A proline, with its rigid ring set in a helix, was the most distinctive residue of this site on carbon monoxide dehydrogenase from Chloroflexota. Nearby ran a strand rich in glutamate.

The target sequence, possibly a single domain of the enzyme, was: MILKDSFTVDAPLEDVWAFLQDIPRLSACIPGIEEVEEIEPDVYRGVMKVKVGPLSAKFSGQVKVLERVAPERLVALVEGEDHSSASSAKATFKGVLTREKNGTRLEYETDVSMRGRLAQFGFAVIRGTAKKMTGIFAKNMQEALKS

The starting binder, a 126-residue nanobody, was: EVQLVESGGGLVQPGGSLRLSCAASGRTSSLFNMAWFRQAPGQEREFVAGIIVGSGRTLYADSVRGRFTNSRDNSKNTLYLQMNSLRAEDTAVYYCAASSRYSLSRLGKLDGYRYWGQGTLVTVSS

Computed backbone of the complex, before any changes:
């Protein structure tokens, strides 16, 4: 399934791009993040709690940056699993920054495949979860950039 | 790899103050957690104060809460420990530690840190 969202941050493109490359700061903005580790350049391992409808999941997984075109575009492969629900997800993430009159627009598209109990949820539930998480991330990033 | 160098230790009277510094160099962009530990002669190394690099969130050992302040200058990759109201029992070698792994639950744990400095001696004596 394809998930898309966008938001605007009140900061210059170059500052937003630099923030997104600062993985410790970026990680602090992600809702539910519990563990992050760089295992090699552009490859990260992490643990994240998320609630999808009635399902509370704890995903363990990896992110691998596949392509980076500074200061505007990034492609990453995301994989994760939650053993308690026998669920897994695999996604190709594509993000783009665009300069705007009053800030920077971040747009993303994620092609997600899911297995197990997670795969039983409809598109509306998954999109609603993704939208909520994007909103929290955007708010946290805006606050971090005001400092 | 990452190198940590502590400084600022010395001799101080009870009730006095010291400020320790820990300069990090090398591959510092992947540091998530940093901390101060200390070791008195004949004792095990113990946690003093920790910080989450990305958020600035801090954790303190009960024995130092209210007296010590842990902070970090991101632009200089330097961790500081302001030690006030020093007591004889604060006498120890103070070690800076850092981790390329974020974990709030491991912030106060020895096995949560891969990189260590050589230490700086703090002596509190009249």
């Amino acid at each position: 399934m394809i998930l898309k969202d966008s938001f605007t941050v009140d900061a210059p493109l170059e500052d937003v791009w630099a923030f997104l490359q600062d993985i410790p700061r970026l990680s602090a903005c992600i809702p539910g993040i519990e563990e992050v580790e760089e295992i090699e350049p552009d490859v990260y391992r992490g643990v994240m709690k998320v609630k999808v409808g009635p399902l509370s999941a704890k995903f363990s997984g990896q992110v691998k940056v596949l392509e980076r075109v500074a200061p505007e575009r990034l492609v990453a492969l995301v994989e994760g699993e939650d053993h308690s629900s026998a669920s897994s997800a695999k996604a190709t993430f594509k993000g783009v920054l665009t300069r705007e009159k009053n800030g920077t627009r971040l747009e993303y598209e994620t092609d997600v495949s899911m297995r197990g109990r997670l795969a039983q949820f409809g598109f509306a539930v998954i999109r609603g979860t993704a939208k909520k998480m994007t909103g929290i991330f955007a708010k946290n990033m805006q606050e971090a950039l005001k400092s | 790899e990452v190198q940590l160098v502590e400084s600022g230790g010395g001799l101080v009277q009870p009730g006095g103050s010291l400020r320790l510094s820990c300069a990090a160099s090398g591959r510092t962009s992947s540091l998530f957690n940093m901390a101060w530990f200390r070791q008195a002669p004949g004792q095990e190394r113990e946690f003093v104060a920790g910080i989450i690099v990305g958020s600035g969130r801090t954790l303190y050992a009960d024995s130092v809460r209210g007296r010590f302040t842990n902070s970090r200058d991101n632009s200089k990759n330097t961790l500081y420990l302001q030690m006030n109201s020093l007591r004889a029992e604060d006498t120890a070698v103070y070690y800076c530690a850092a981790s390329s792994r974020y974990s709030l639950s491991r912030l106060g744990k020895l096995d949560g840190y891969r990189y260590w400095g050589q230490g700086t001696l703090v002596t509190v004596s009249s």

Residues were numbered sequentially along each chain, without an antibody numbering scheme. Every structure and every change in binding came from computation, and none from measurement. At the outset, the nanobody could not be placed on the target with confidence.

Predicted affinity after S55N/Y102L stood far above that of the parent sequence, here the starting design. A defined complex emerged, with Asn55 in CDR2 resting against the target's Ala28. In CDR3, Leu102 met the target's Ile33 and Val36 and made a backbone-to-backbone hydrogen bond with the latter. Leucine plausibly suited these aliphatic neighbors, although neither replacement was tested alone. Both were carried forward.

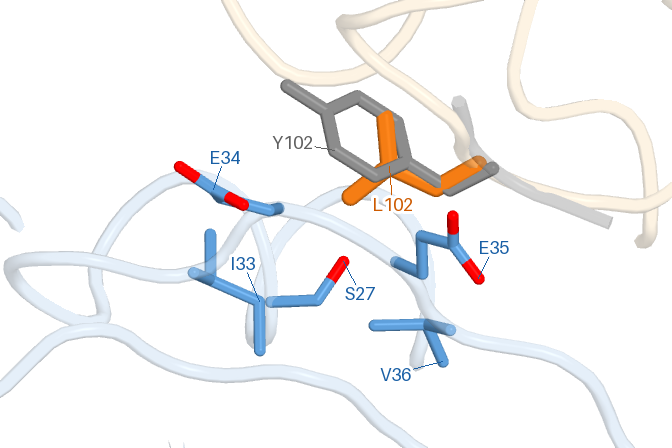
Y102L beside the target's Ile33 and Val36, with the old side chain gray, the new one orange and target residues blue. The close-ups each come from a single predicted structure, whose polar contacts are dashed; only those that persist from model to model count as bonds in the text.

The L31Y/F32L variant was predicted to engage the target far less strongly than the parent sequence did. In CDR1, Leu31 had only grazed the target's Pro24, while Phe32 had lain against Ile23, Pro24 and Val36. The variant had no reliable placement, perhaps because leucine covered that hydrophobic patch poorly or tyrosine crowded its edge.

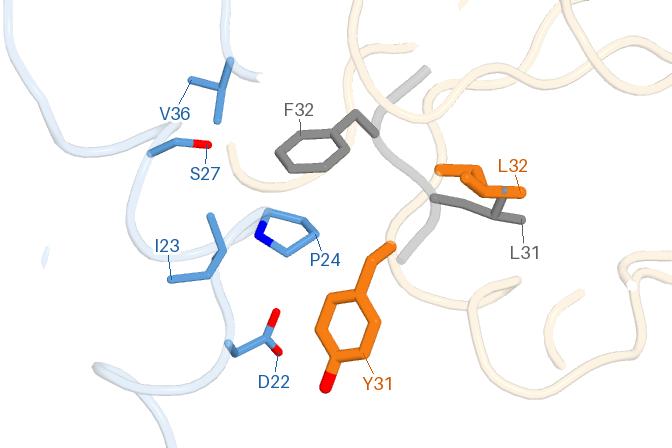
L31Y/F32L laid onto the earlier design's pose, near the target's Ile23, Pro24 and Val36.

Modeling suggested that, upon G54N/L104I, the binder lost much of its affinity. Gly54 in CDR2 had skimmed the target's Pro24, Arg25 and Ala28, and Leu104 in CDR3 had touched the target's Glu34, their backbones hydrogen-bonded. With a side chain added at 54 and the branch point moved at 104, the arrangement became uncertain.

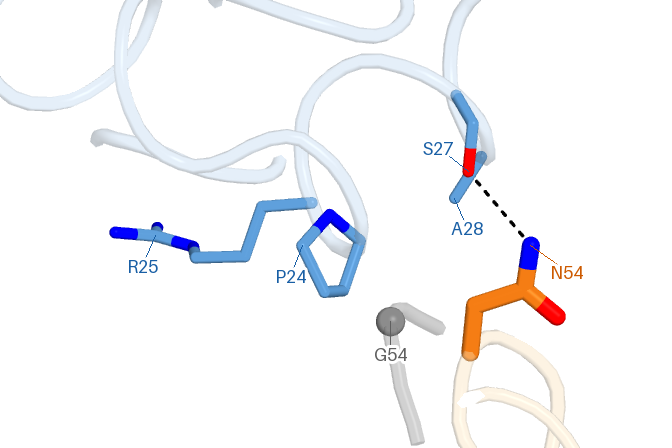
G54N by the target's Pro24, Arg25 and Ala28.

Relative to the parent sequence, S30Y/R101L greatly weakened the predicted association. Ser30 in CDR1 had made no lasting contact, but Arg101 in CDR3 had formed a salt bridge with the target's Glu35 and leaned on Glu37, close to the like-charged Arg45. No dependable complex remained, and either replacement could have been responsible.

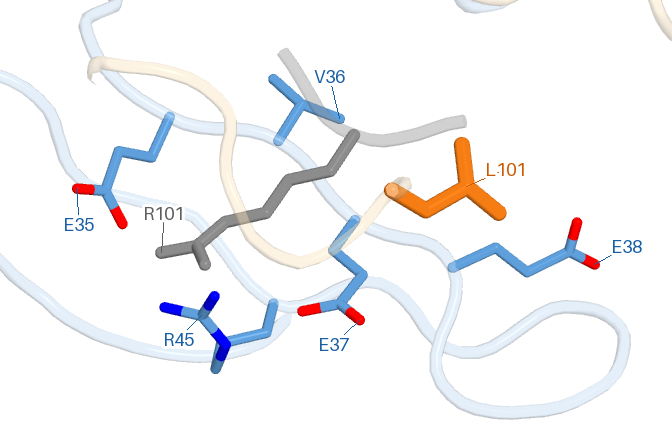
R101L laid onto the earlier design's pose, near the target's Glu35, Glu37 and Arg45.

Computed affinity after R101F stood above that of the parent sequence. Phe101 gave up the salt bridge but still lay against the target's Glu37, and no longer brought a positive charge near Arg45. The binder's Ser103 also reached the target's Glu35, while Leu102 slipped off Ile33. A broad ring against the glutamate's methylene groups, free of that repulsion, may have outweighed the lost ion pair. This variant became the parent sequence.

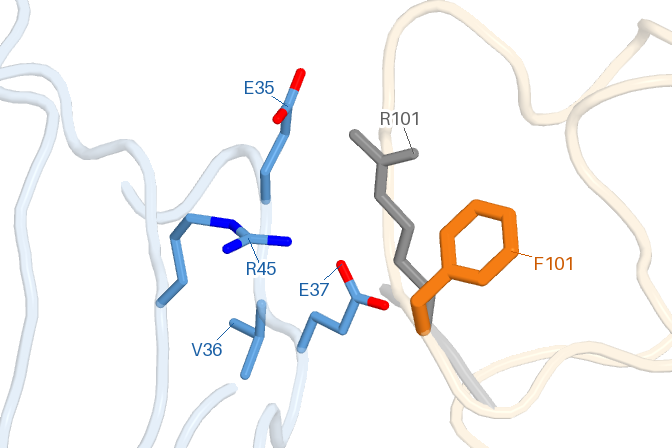
R101F among the target's Glu35, Glu37 and Arg45.

In the model, the N55D/F101S variant engaged the target much less strongly than the parent sequence did. Asp55 still touched the target's Ala28 and Ser101 still touched Glu37, while Leu102 regained Ile33 and Ser103 left Glu35. These contacts hardly explained so large a drop. Serine may have buried too little surface, or aspartate's charge may have been unwelcome on an acidic target.

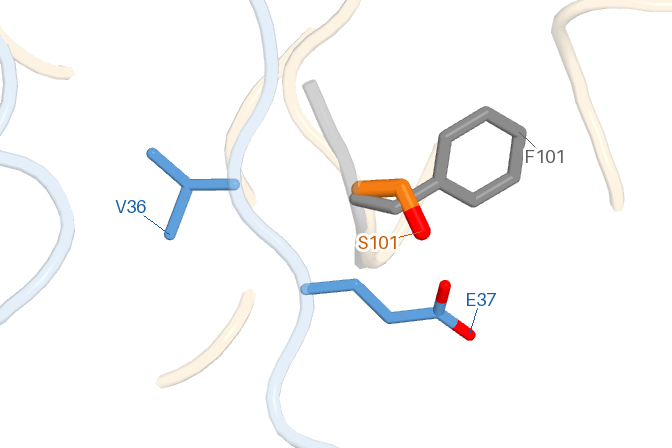
F101S next to the target's Val36 and Glu37.

Upon F101R/L104V, the binder was predicted to lose affinity. Arg101 restored the salt bridge to the target's Glu35 and stayed on Glu37, although Ser103 lost its contact with Glu35. Val104 preserved both the side-chain contact and the backbone bond with the target's Glu34. The result agreed with the earlier preference for phenylalanine at 101, without isolating it.

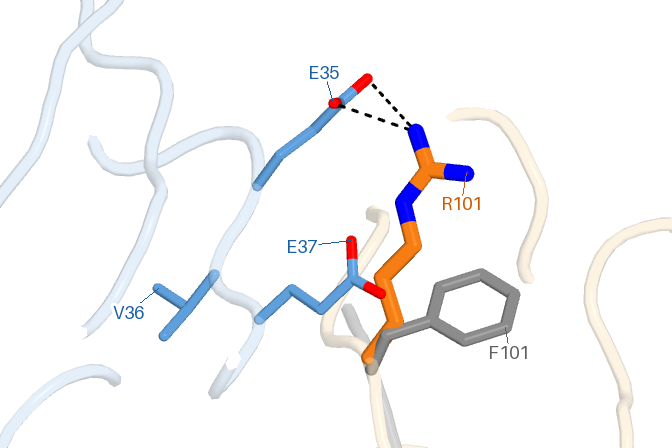
F101R alongside the target's Glu35 and Glu37.

Relative to the parent sequence, F32M/L102M weakened the modeled association. Met32 still reached the target's Pro24 and Val36 but missed Ile23. Met102 kept the backbone bond and spread along the target from Ile33 to Val36, and Phe101 picked up Glu35. Touching more residues thus brought no net benefit, possibly because two flexible chains fitted less snugly than the ring and branched chain they replaced.

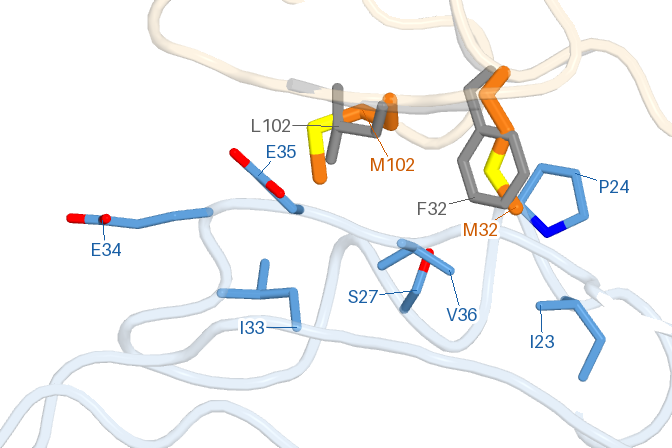
F32M/L102M with the target's Ile23, Pro24 and Ile33 through Val36.

Expected affinity after F32Y/L104W fell far below that of the parent sequence. The model could no longer settle the binder on the site where Phe32 had met the hydrophobic patch and Leu104 had met the target's Glu34. A hydroxyl on that patch or a bulky indole beside the strand could each have interfered.

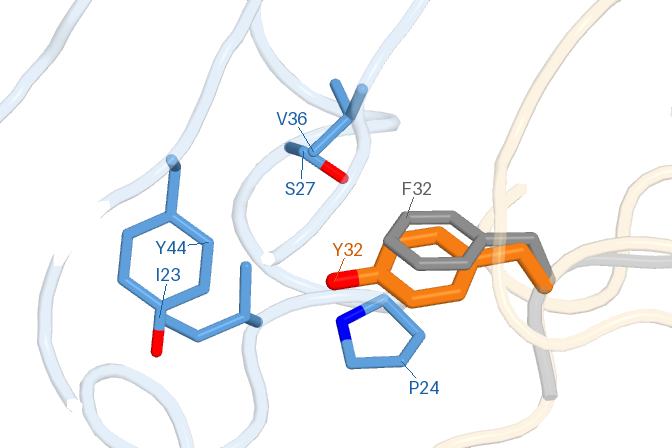
F32Y near the target's Ile23, Pro24 and Val36.

The F32R variant was computed to engage the target far less strongly than the parent sequence did. This replacement alone left the binder without a credible placement. The target's Ile23, Pro24 and Val36 had offered phenylalanine a nonpolar surface, which presumably could not compensate for burying a charge.

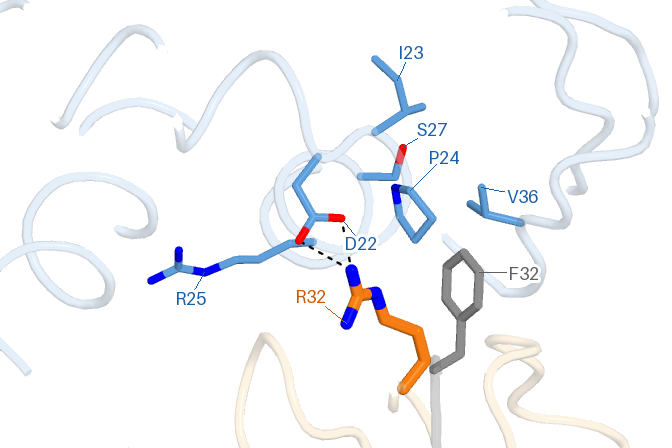
F32R facing the target's Ile23, Pro24 and Val36.

Modeling suggested that, upon L102P, the binder lost a great deal of affinity. Leu102 had held the target's Val36 through both side chain and backbone, and with proline no trustworthy complex formed. Proline lacks an amide hydrogen and constrains the chain, so it probably disrupted the backbone pairing.

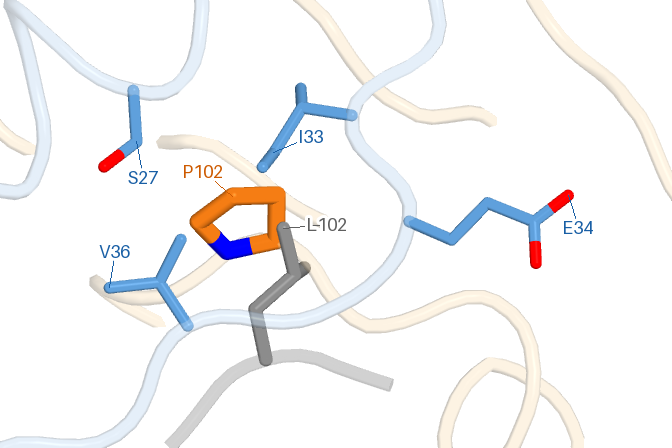
L102P beside the target's Ile33, Glu34 and Val36.

Relative to the parent sequence, N33Q/L104V strengthened the predicted association. Neither asparagine nor glutamine at the binder's position 33, in CDR1, touched the target consistently, and Val104 made the same contacts with the target's Glu34 as leucine had. Leu102 recovered the target's Ile33, while Ser103 left Glu35. The loops may have settled differently, but the contacts did not single out either replacement. Both passed into the parent sequence.

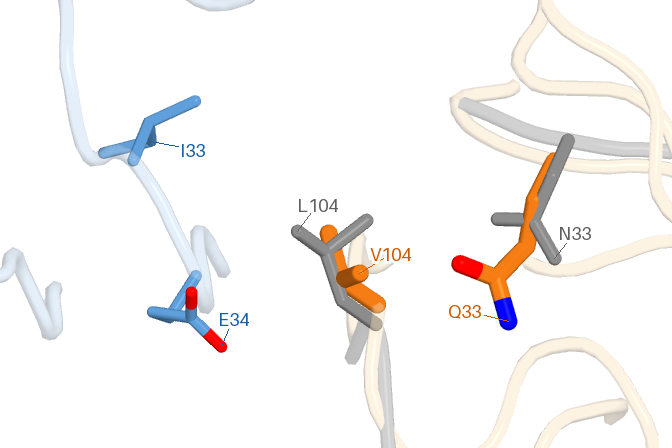
L104V, from N33Q/L104V, with the target's Ile33 and Glu34.

Modeled affinity after G54Q/N55I stood far below that of the parent sequence. Gly54 and Asn55 had sat against the target's helix around Ala28, and the variant found no convincing position. The extra bulk may have held CDR2 away from the helix.

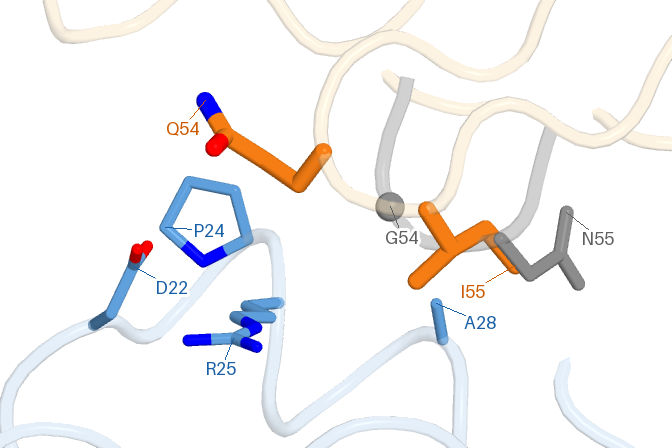
G54Q/N55I near the target's Pro24, Arg25 and Ala28.

The G54L variant was expected to engage the target much less strongly than the parent sequence did. Here a replacement of the glycine was enough by itself to leave the complex undefined. Its light contact with the target's Pro24, Arg25 and Ala28 apparently had not meant there was room to fill.

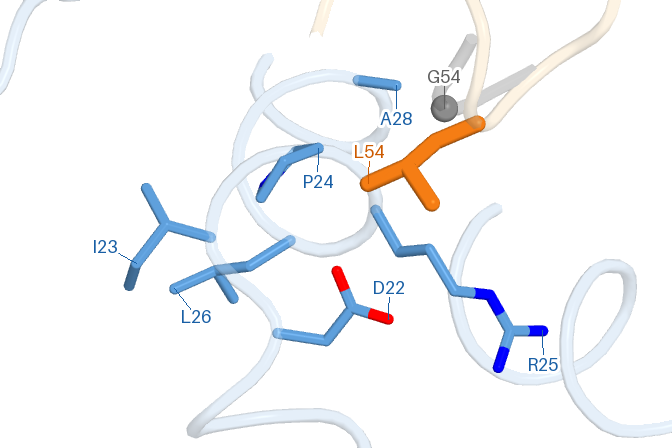
G54L laid onto the earlier design's pose, by the target's Pro24, Arg25 and Ala28.

Upon G54W, the binder's computed affinity dropped sharply. Again, it could not be reliably positioned against the helix. Polar, aliphatic and aromatic side chains had now all fared badly here, suggesting that the loop needed glycine's small size or its backbone freedom.

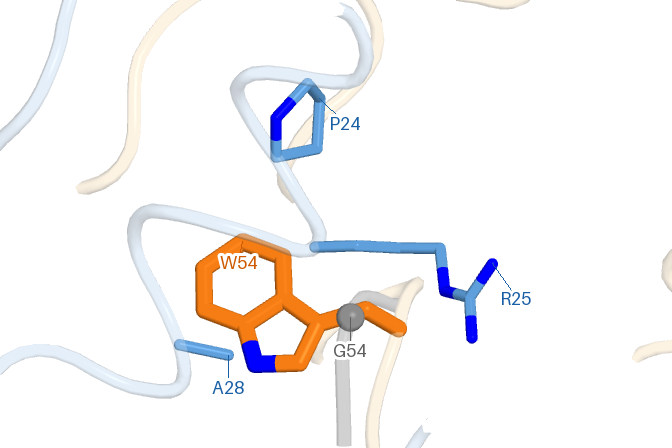
G54W at the target's Pro24, Arg25 and Ala28.

Relative to the parent sequence, L31F/L102N severely weakened the predicted association. Leu31 had brushed the target's Pro24, Leu102 had covered Ile33 and Val36, and the variant lacked a well-defined complex. A polar amide likely matched those aliphatic residues poorly, though a larger ring at 31 could also have contributed.

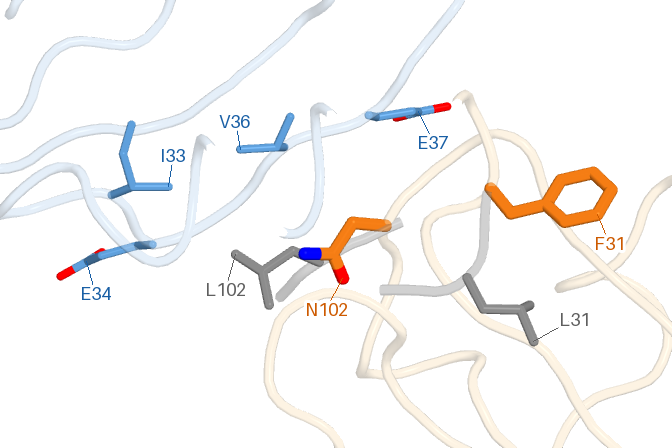
L102N, from L31F/L102N, near the target's Ile33 and Val36.

Predicted affinity after V104T/R114N stood about level with that of the parent sequence. Threonine, shaped much like valine, kept the contact and backbone bond with the target's Glu34. In CDR3, Asn114 lost the salt bridge that Arg114 had made with the target's Glu37. That bridge seemed to add little, unless threonine offset its loss. The parent sequence was retained.

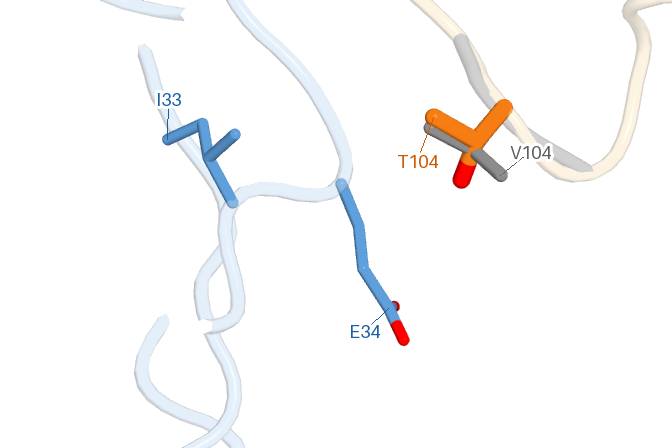
V104T next to the target's Ile33 and Glu34.

The best design overall therefore carried N33Q/S55N/R101F/Y102L/L104V, with a confidently modeled interface and predicted binding far stronger than at the start.

Its sequence was: EVQLVESGGGLVQPGGSLRLSCAASGRTSSLFQMAWFRQAPGQEREFVAGIIVGNGRTLYADSVRGRFTNSRDNSKNTLYLQMNSLRAEDTAVYYCAASSFLSVSRLGKLDGYRYWGQGTLVTVSS

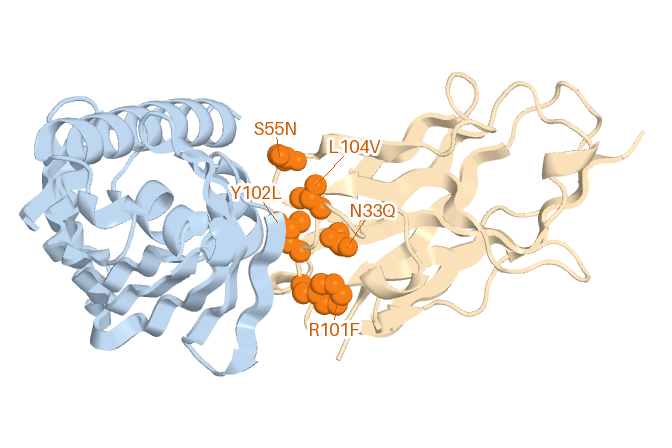
The whole final complex, with the target pale blue, the binder pale orange and side chains that differ from the start as orange spheres.

Taken together, the predictions favored a binder that covered the target's hydrophobic patch and paired with the neighboring strand. The patch of Ile23, Pro24 and Val36 was best served by phenylalanine at binder position 32. Against the target's helix, the models preferred glycine at 54, with asparagine at 55 resting on Ala28. Along the strand, they favored phenylalanine at 101 on the target's Glu37, leucine at 102 on Ile33 and Val36, and a compact residue such as valine or threonine at 104, with 102 and 104 supplying backbone hydrogen bonds to Val36 and Glu34.

The clearest things to avoid were arginine at 32, a large side chain at 54 and proline at 102. Aromatics at 31 and tryptophan at 104 were also suspect, though tested only in pairs. Despite the target's glutamates, the predictions appeared to reward nonpolar fit and backbone pairing more than salt bridges.